Q: A serine at the start of a target helix sits in the middle of this site, ringed by binder side chains. The target is an anti-sigma factor antagonist from an unclassified Spirochaetota bacterium, and its partner is a helical minibinder of 83 residues.

Target sequence: MIQALNFDTYSIMEFKIEELDFMTTPKASEGINNLLNELNFPDIILDLHNLNYIDSMGLSVLINISRKLKENNREMIAVCNSSKILQLFYIAQLDTFFKIFSTIDDAREYFSSKKKQ

Starting binder: SLSPEKKARREALAKEISKELDEVLEEKIKKASPEKAEKYRQFGENQKEAYVHIFVNLADEVPSEELKKAKEEFLEEQLKFLN

Predicted structure:
Amino acid sequence: MIQALNFDTYSIMEFKIEELDFMTTPKASEGINNLLNELNFPDIILDLHNLNYIDSMGLSVLINISRKLKENNREMIAVCNSSKILQLFYIAQLDTFFKIFSTIDDAREYFSSKKKQ
Amino acid sequence: SLSPEKKARREALAKEISKELDEVLEEKIKKASPEKAEKYRQFGENQKEAYVHIFVNLADEVPSEELKKAKEEFLEEQLKFLN
Repeated sequence: MIQALNFDTYSIMEFKIEELDFMTTPKASEGINNLLNELNFPDIILDLHNLNYIDSMGLSVLINISRKLKENNREMIAVCNSSKILQLFYIAQLDTFFKIFSTIDDAREYFSSKKKQ
Repeated sequence: SLSPEKKARREALAKEISKELDEVLEEKIKKASPEKAEKYRQFGENQKEAYVHIFVNLADEVPSEELKKAKEEFLEEQLKFLN
């Protein structure tokens, strides 16, 4: 469901599912929480490029993950290039909770830039 | 960890948002085909808690006018997306 790729100062967590909704969020939330505990709360890039559908449950999970990382003095950022999903993100103003990038390269550059400061 | 004052404010806001959603959905159900009415009911049953959670948290980040617009647009988009 979720695959992690770990680097020195951040991890990329790719959602392998196409839908993050009422049916999939319990397992996805559990998966992310387990990975965060295992990796001792790194900064994360949440890679959502496989998603073609998200509902209120999915959006709520993303907010919770972001807040949990912030409570641990870390940051979640997201990668999404679906215009349909991005429209929903911006309507619900998810960019107030975490930064959103169109490509994995831009997200990785953001954390590289943040580390230098 | 939330102060008692902030927790109380968020609980009051959650109740307000929940009531607003119930009222909007009730109006949409009255005007909808049976198929769409069932989808609106399913949203109210399955999605309301998450909807309230999203917008209670957004209220900490944006002014009330912006929050109102976001809730209205989000609901319209979500209900369109259900079909």

How are changes to the binder judged?

A: All structures and binding outcomes here are computed predictions, not laboratory measurements. Each variant is compared with the parent sequence, meaning the best design up to that point.

Q: Binder A50, in helix 2, rests against target S56 and M57. Is A50->F bad news for binding?

A: No, the prediction is neutral, and the parent sequence stays. The ring keeps both contacts and reaches target S60, while binder H53 trades its hydrogen bond to S60 for packing. There seems to be room for bulk, but little reward.

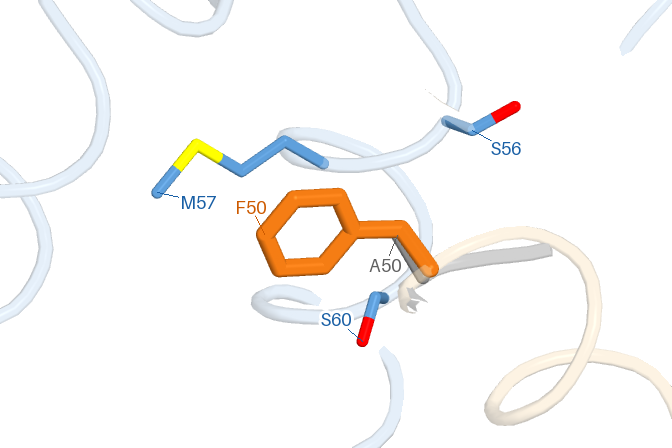
A50->F beside target S56, M57 and S60, with the old side chain gray, the new one orange and target residues blue. In every panel, a dashed line is a polar contact in that particular model; the text counts only contacts that most of the models share.

Q: Binder N46, in helix 2, only grazes target F22 and M57. Does N46->L weaken or strengthen the association?

A: It weakens it greatly in the prediction, leaving no reliable bound arrangement. Such light contacts do not explain so large a loss.

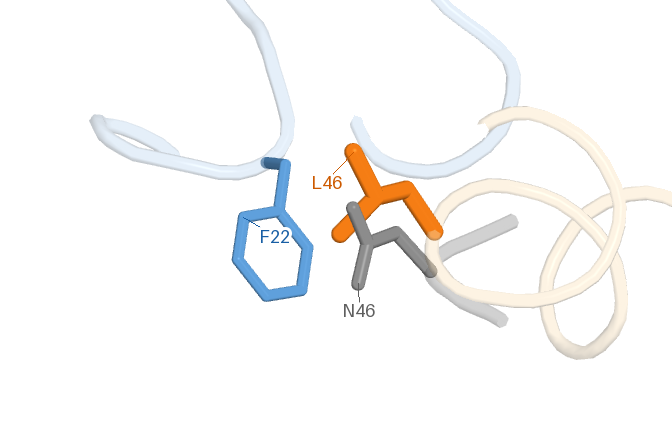
N46->L overlaid on the parent pose, near target F22.

Q: Further along helix 2, N57 lies against target I63, R67 and F97 and hydrogen-bonds to R67. With N57->W, does the binder hold on any differently?

A: Yes, its predicted hold weakens. Tryptophan touches the same residues but loses the bond to R67, which suggests that the small amide offers something extra bulk cannot replace.

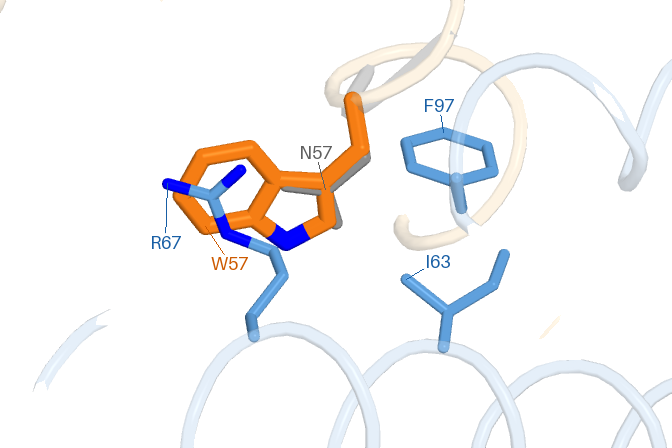
N57->W with target I63, R67 and F97.

Q: Binder F43, in helix 2, just brushes target S56. Does the F43->R variant hold on more tightly?

A: Seemingly not; its modelled grip loosens. Arginine meets target F22 and hydrogen-bonds to target Y53, while binder Q47 exchanges packing on target S56 for a hydrogen bond. These contacts give no clear reason for the decline.

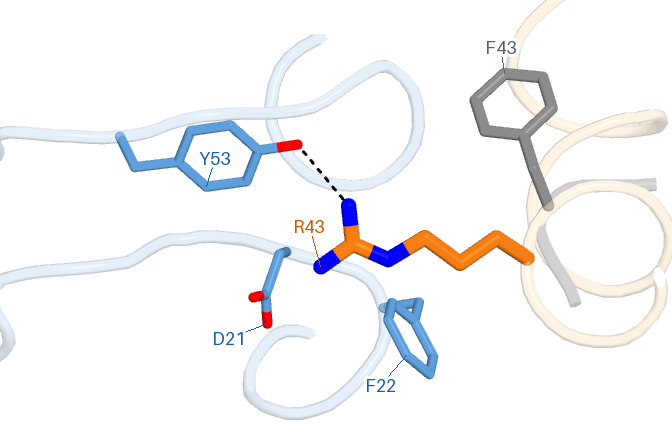
F43->R near target D21, F22 and Y53, with the old binder overlaid on the new pose.

Q: H53, in binder helix 2, hydrogen-bonds to target S60 and N64. Weaker or stronger with H53->N?

A: Stronger, by prediction, so N53 enters the parent sequence. Asparagine keeps both bonds, and binder E66 gains one to target Q93. The smaller amide may serve the same polar partners while letting the helices settle more comfortably.

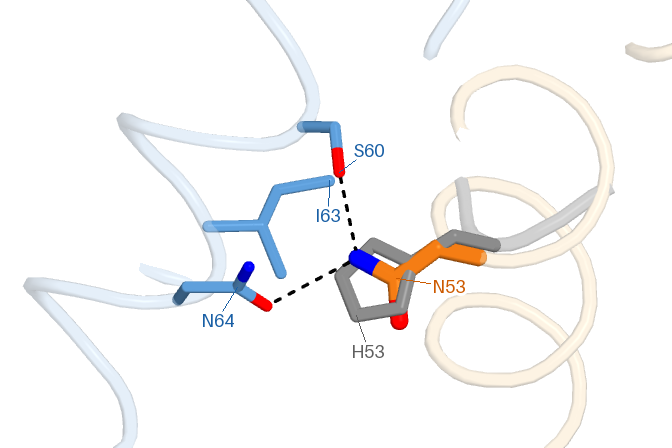
H53->N with target S60, I63 and N64.

Q: Binder Q47, in helix 2, nestles against target D55 and S56, hydrogen-bonding to D55 and to the backbone of S56 and M57. Frankly, is Q47->N bad news?

A: Yes, predicted binding suffers badly. Asparagine makes only a hydrogen bond to target S56. It has the same amide but is one carbon shorter, probably too short to reach glutamine's full set of partners.

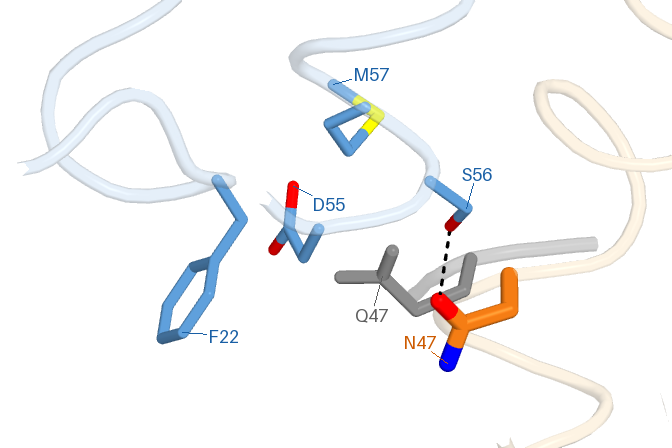
Q47->N with target F22, D55, S56 and M57.

Q: Binder E61, in helix 2, leans on target T96 and F97, and binder E77, in helix 3, on target L88 and I91. Does E61->T/E77->D weaken or strengthen the association?

A: It is predicted to weaken it sharply. T61 hydrogen-bonds to target T96 but gives up the packing, and D77 hardly reaches target L88. Glutamate's longer carbon stem may be what covers these surfaces, though neither change can be blamed alone.

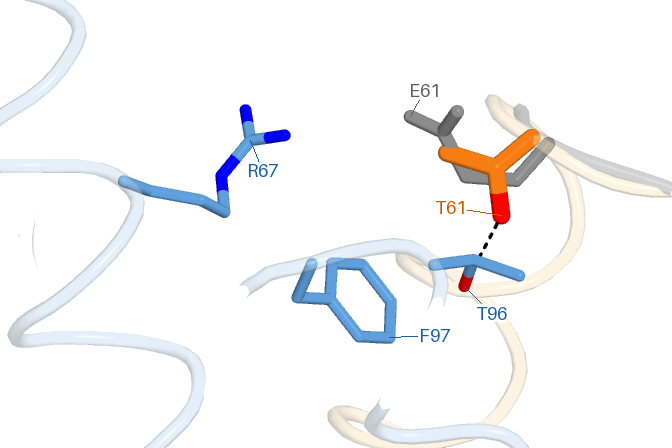
E61->T with target R67, T96 and F97.

Q: The binder's I54, in helix 2, sits among target S56, L59, S60 and I63. If we swap in I54->R, is the hold any different?

A: Yes, the computed hold is far weaker, and no dependable pose emerges. A long, charged side chain is probably costly to bury beside the hydrophobic L59 and I63 of the target.

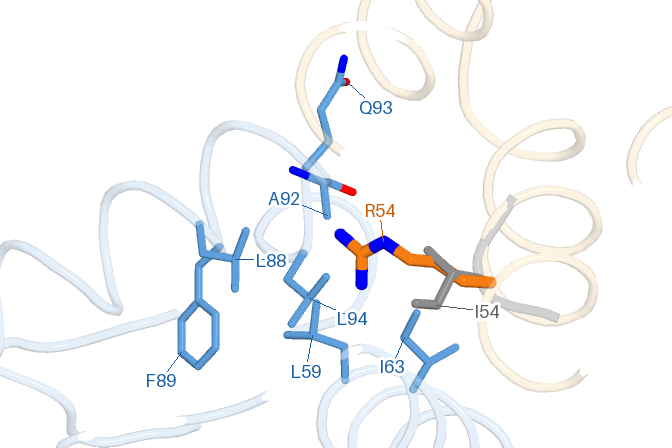
I54->R overlaid on the parent pose, among target L59, I63, L88, F89 and A92.

Q: Binder F43 skims target S56, and binder A70, in helix 3, lightly touches target I91 and Q93. Does F43->Y/A70->S hold on more tightly?

A: Seemingly yes, by a large predicted margin, and both changes join the parent sequence. Y43 packs against target S56 and hydrogen-bonds to it, while S70 bonds to target Q93 and the backbone of I91. Binder N83 picks up target Y53, and binder E66 loses its bond and packing with Q93. Each added hydroxyl appears to turn a near miss into a polar contact, but their contributions cannot be separated.

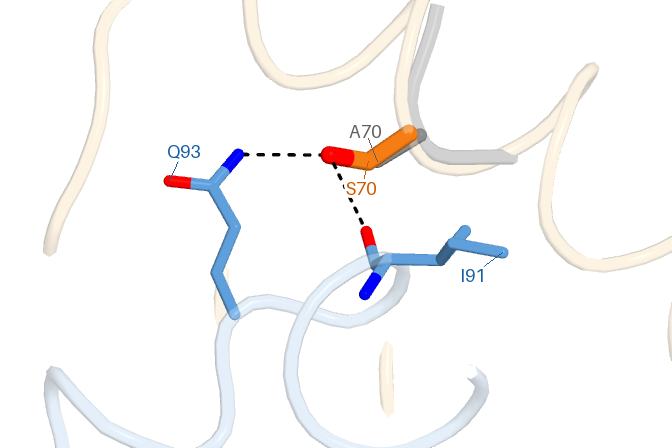
A70->S with target I91 and Q93.

Q: Binder Q47 now both packs and hydrogen-bonds along target D55, S56 and M57. Is Q47->R bad news for binding?

A: Yes, predicted binding drops steeply. Arginine forms a salt bridge with target D55 and touches F22, but the backbone bonds vanish. Binder Y43 also loses its packing on target S56, and binder N83 leaves target Y53. A charge pair apparently cannot repay those losses.

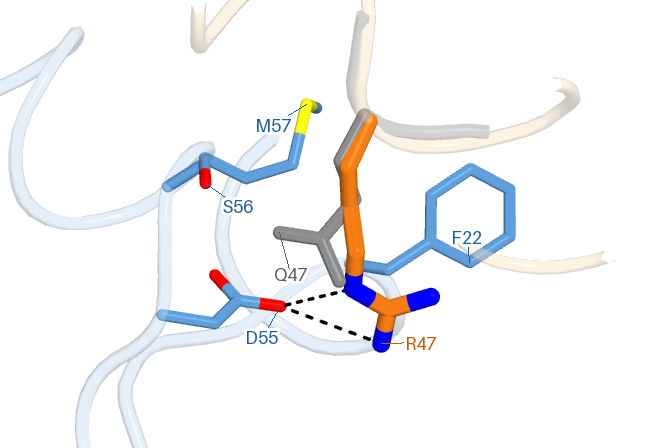
Q47->R with target F22, D55, S56 and M57.

Q: L58, in binder helix 2, presses against target Q93 and F97. Does L58->E weaken or strengthen the association?

A: It weakens it severely in the prediction, with no trustworthy placement of the binder. Glutamate would likely have to shed water beside the ring of target F97, with little to compensate its charge.

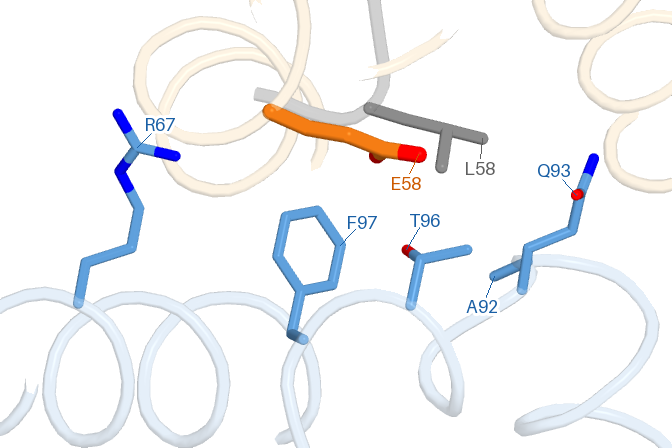
L58->E overlaid on the parent pose, near target A92, Q93, T96 and F97.

Q: In binder helix 3, E66 grazes target Q93, while Q78 rests on target D55 and hydrogen-bonds to the side chain and backbone of S56. Does E66->L/Q78->T alter the hold?

A: Yes, the expected hold is much poorer, and the pose is too uncertain to read contacts from. Threonine may be too short to reach target S56, but the leucine could also contribute.

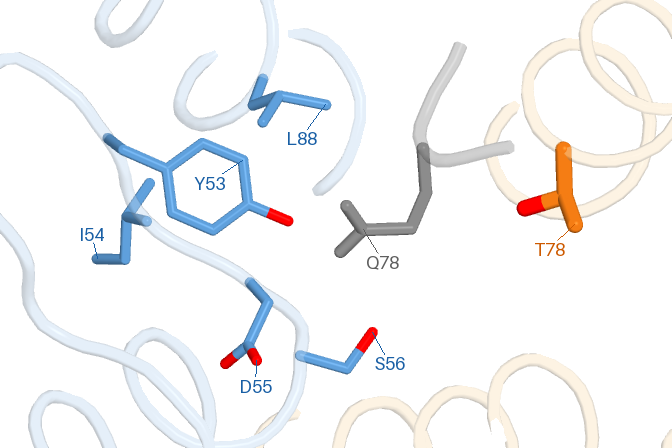
Q78->T overlaid on the parent pose, near target D55, S56 and L88.

Q: Binder E61 lies on target T96 and F97, and binder F74, in helix 3, on target L59, L88 and A92. Does E61->Q/F74->Y grip more tightly?

A: Seemingly not; the predicted grip loosens. Both residues keep their packing, and Y74 adds hydrogen bonds to target S56. However, binder Q78 loses its bond to that serine's backbone, Y43 its packing there, and N83 its bond to target Y53. The new hydroxyl may crowd an already occupied spot, although this pair does not isolate it.

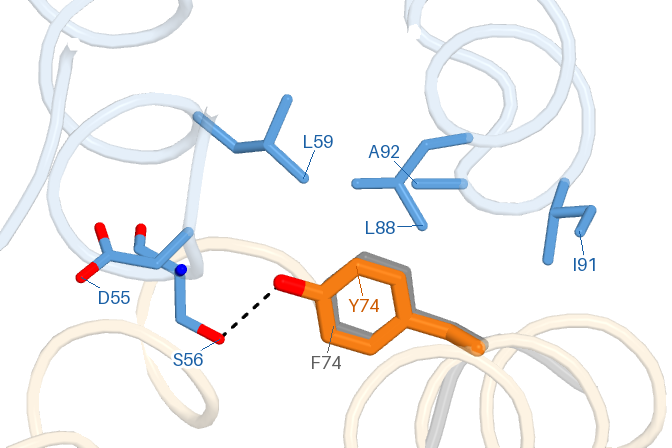
F74->Y with target S56, L59, L88 and A92.

Q: Take that same F74, against target L59, L88 and A92. Weaker or stronger with F74->V?

A: Stronger in the prediction, and V74 is carried into the parent sequence. Valine contacts target I91 and A92, and binder E73 now reaches I91 too. A compact hydrophobic side chain may let helix 3 settle closer to this patch.

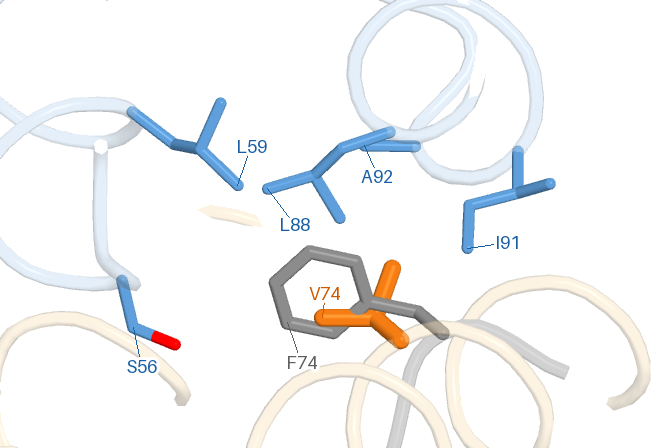
F74->V with target L59, L88, I91 and A92.

Q: In this new parent sequence, Q47 still bonds to target D55 and the backbone of S56 and M57. Is Q47->N bad news here?

A: Yes, modelled binding again suffers heavily. Asparagine finds no stable target contact, binder E61 leaves target F97, and binder Q78 loses a bond to target S56. Reach seems to matter in both backgrounds.

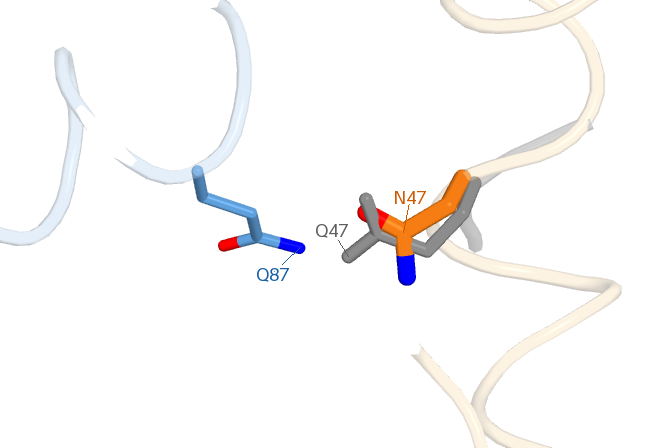
Q47->N with target Q87, the old binder overlaid on the new pose.

Q: Binder E61 covers target T96 and F97. Does E61->G weaken or strengthen the association?

A: It greatly weakens the computed association, and no convincing pose remains. Glycine removes the side chain and tends to destabilize helices, so both lost packing and a looser helix are plausible causes.

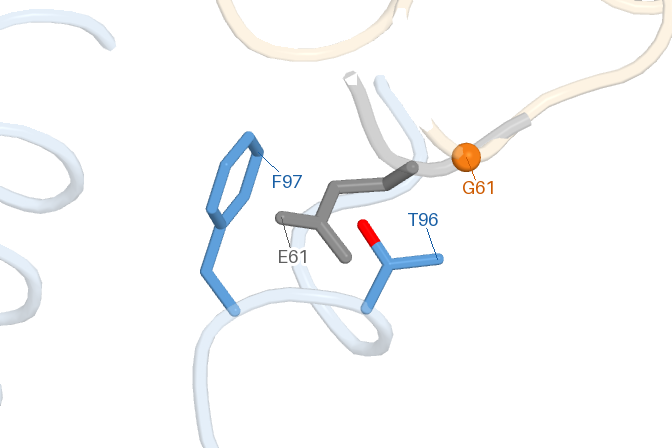
E61->G with target T96 and F97.

Q: Binder L58 still meets target Q93 and F97. If we swap in L58->F, does the binder hold on differently?

A: Yes, it is predicted to hold far less well, and its placement is uncertain. Since both glutamate and phenylalanine fare badly, this spot probably depends on leucine's size and shape as well as its hydrophobicity.

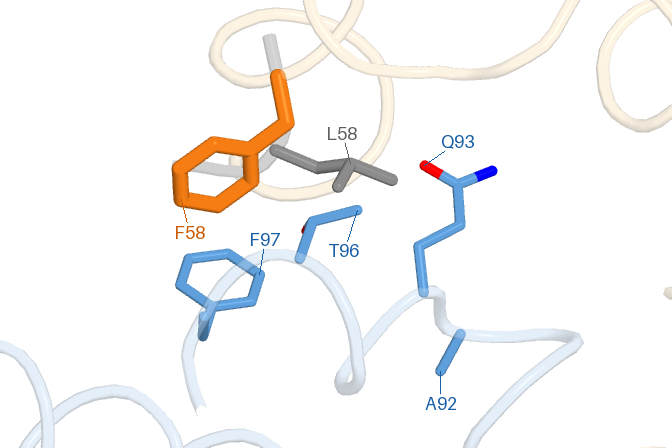
L58->F with target A92, Q93, T96 and F97.

Q: Back at binder Q47, with its bonds to target D55 and the neighbouring backbone, does Q47->L hold on more tightly?

A: Seemingly not; the modelled grip slackens. Leucine packs against target F22 and D55, but its side chain cannot hydrogen-bond, and binder Y43 loses packing on target S56. Nonpolar contact appears to be an incomplete substitute for the amide.

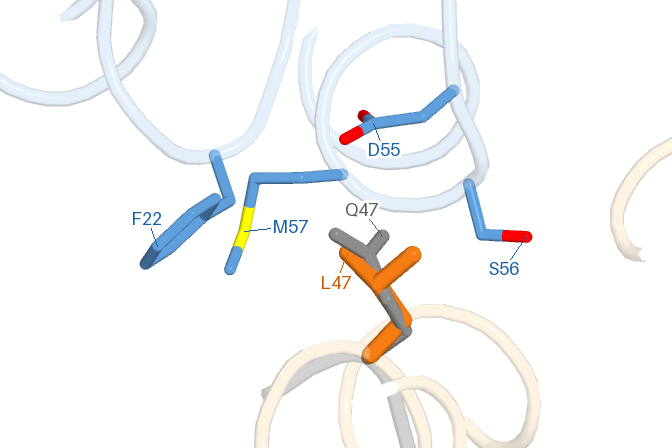
Q47->L with target F22, D55, S56 and M57.

Q: Which design comes out best overall?

A: The one carrying F43->Y/H53->N/A70->S/F74->V. Its predicted binding is far better than that of the starting binder, and its interface is modelled with confidence.

Final binder: SLSPEKKARREALAKEISKELDEVLEEKIKKASPEKAEKYRQYGENQKEAYVNIFVNLADEVPSEELKKSKEEVLEEQLKFLN

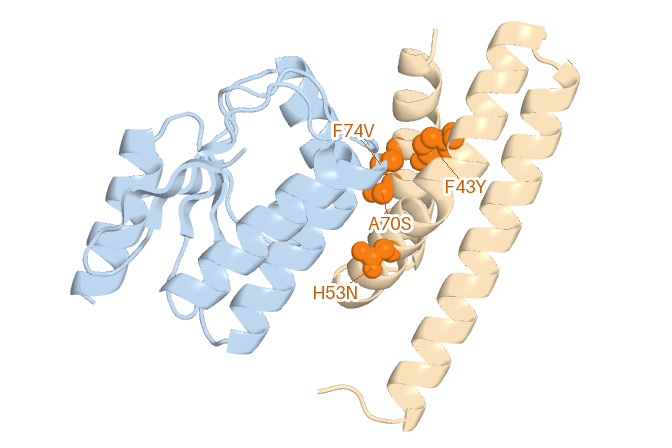
The whole final complex, with the target pale blue, the binder pale orange and side chains that differ from the start as orange spheres.

Q: So what does this target want from a binder?

A: Around target D55, S56 and M57, the predictions favor neutral hydrogen-bonding groups with enough reach. Binder Q47 is the clearest case, outdoing shorter, charged and nonpolar replacements. Binder Q78 and Y43 also bond to S56, though the support for each comes from paired changes.

Across target L59, I63 and F97, they favor aliphatic side chains at binder I54 and L58, bordered by small amides at N53 and N57 and the long stem of E61. Near target I91, A92 and Q93, they favor a compact V74 on the binder and, with the same caution about pairs, a hydroxyl at S70.

They argue against charge at binder positions 54 and 58, large rings at 57 and 58, glycine at 61, and leucine at 46, however light that residue's starting contacts look. A new salt bridge or hydrogen bond is also a poor predicted trade when it displaces existing bonds to the target backbone at S56.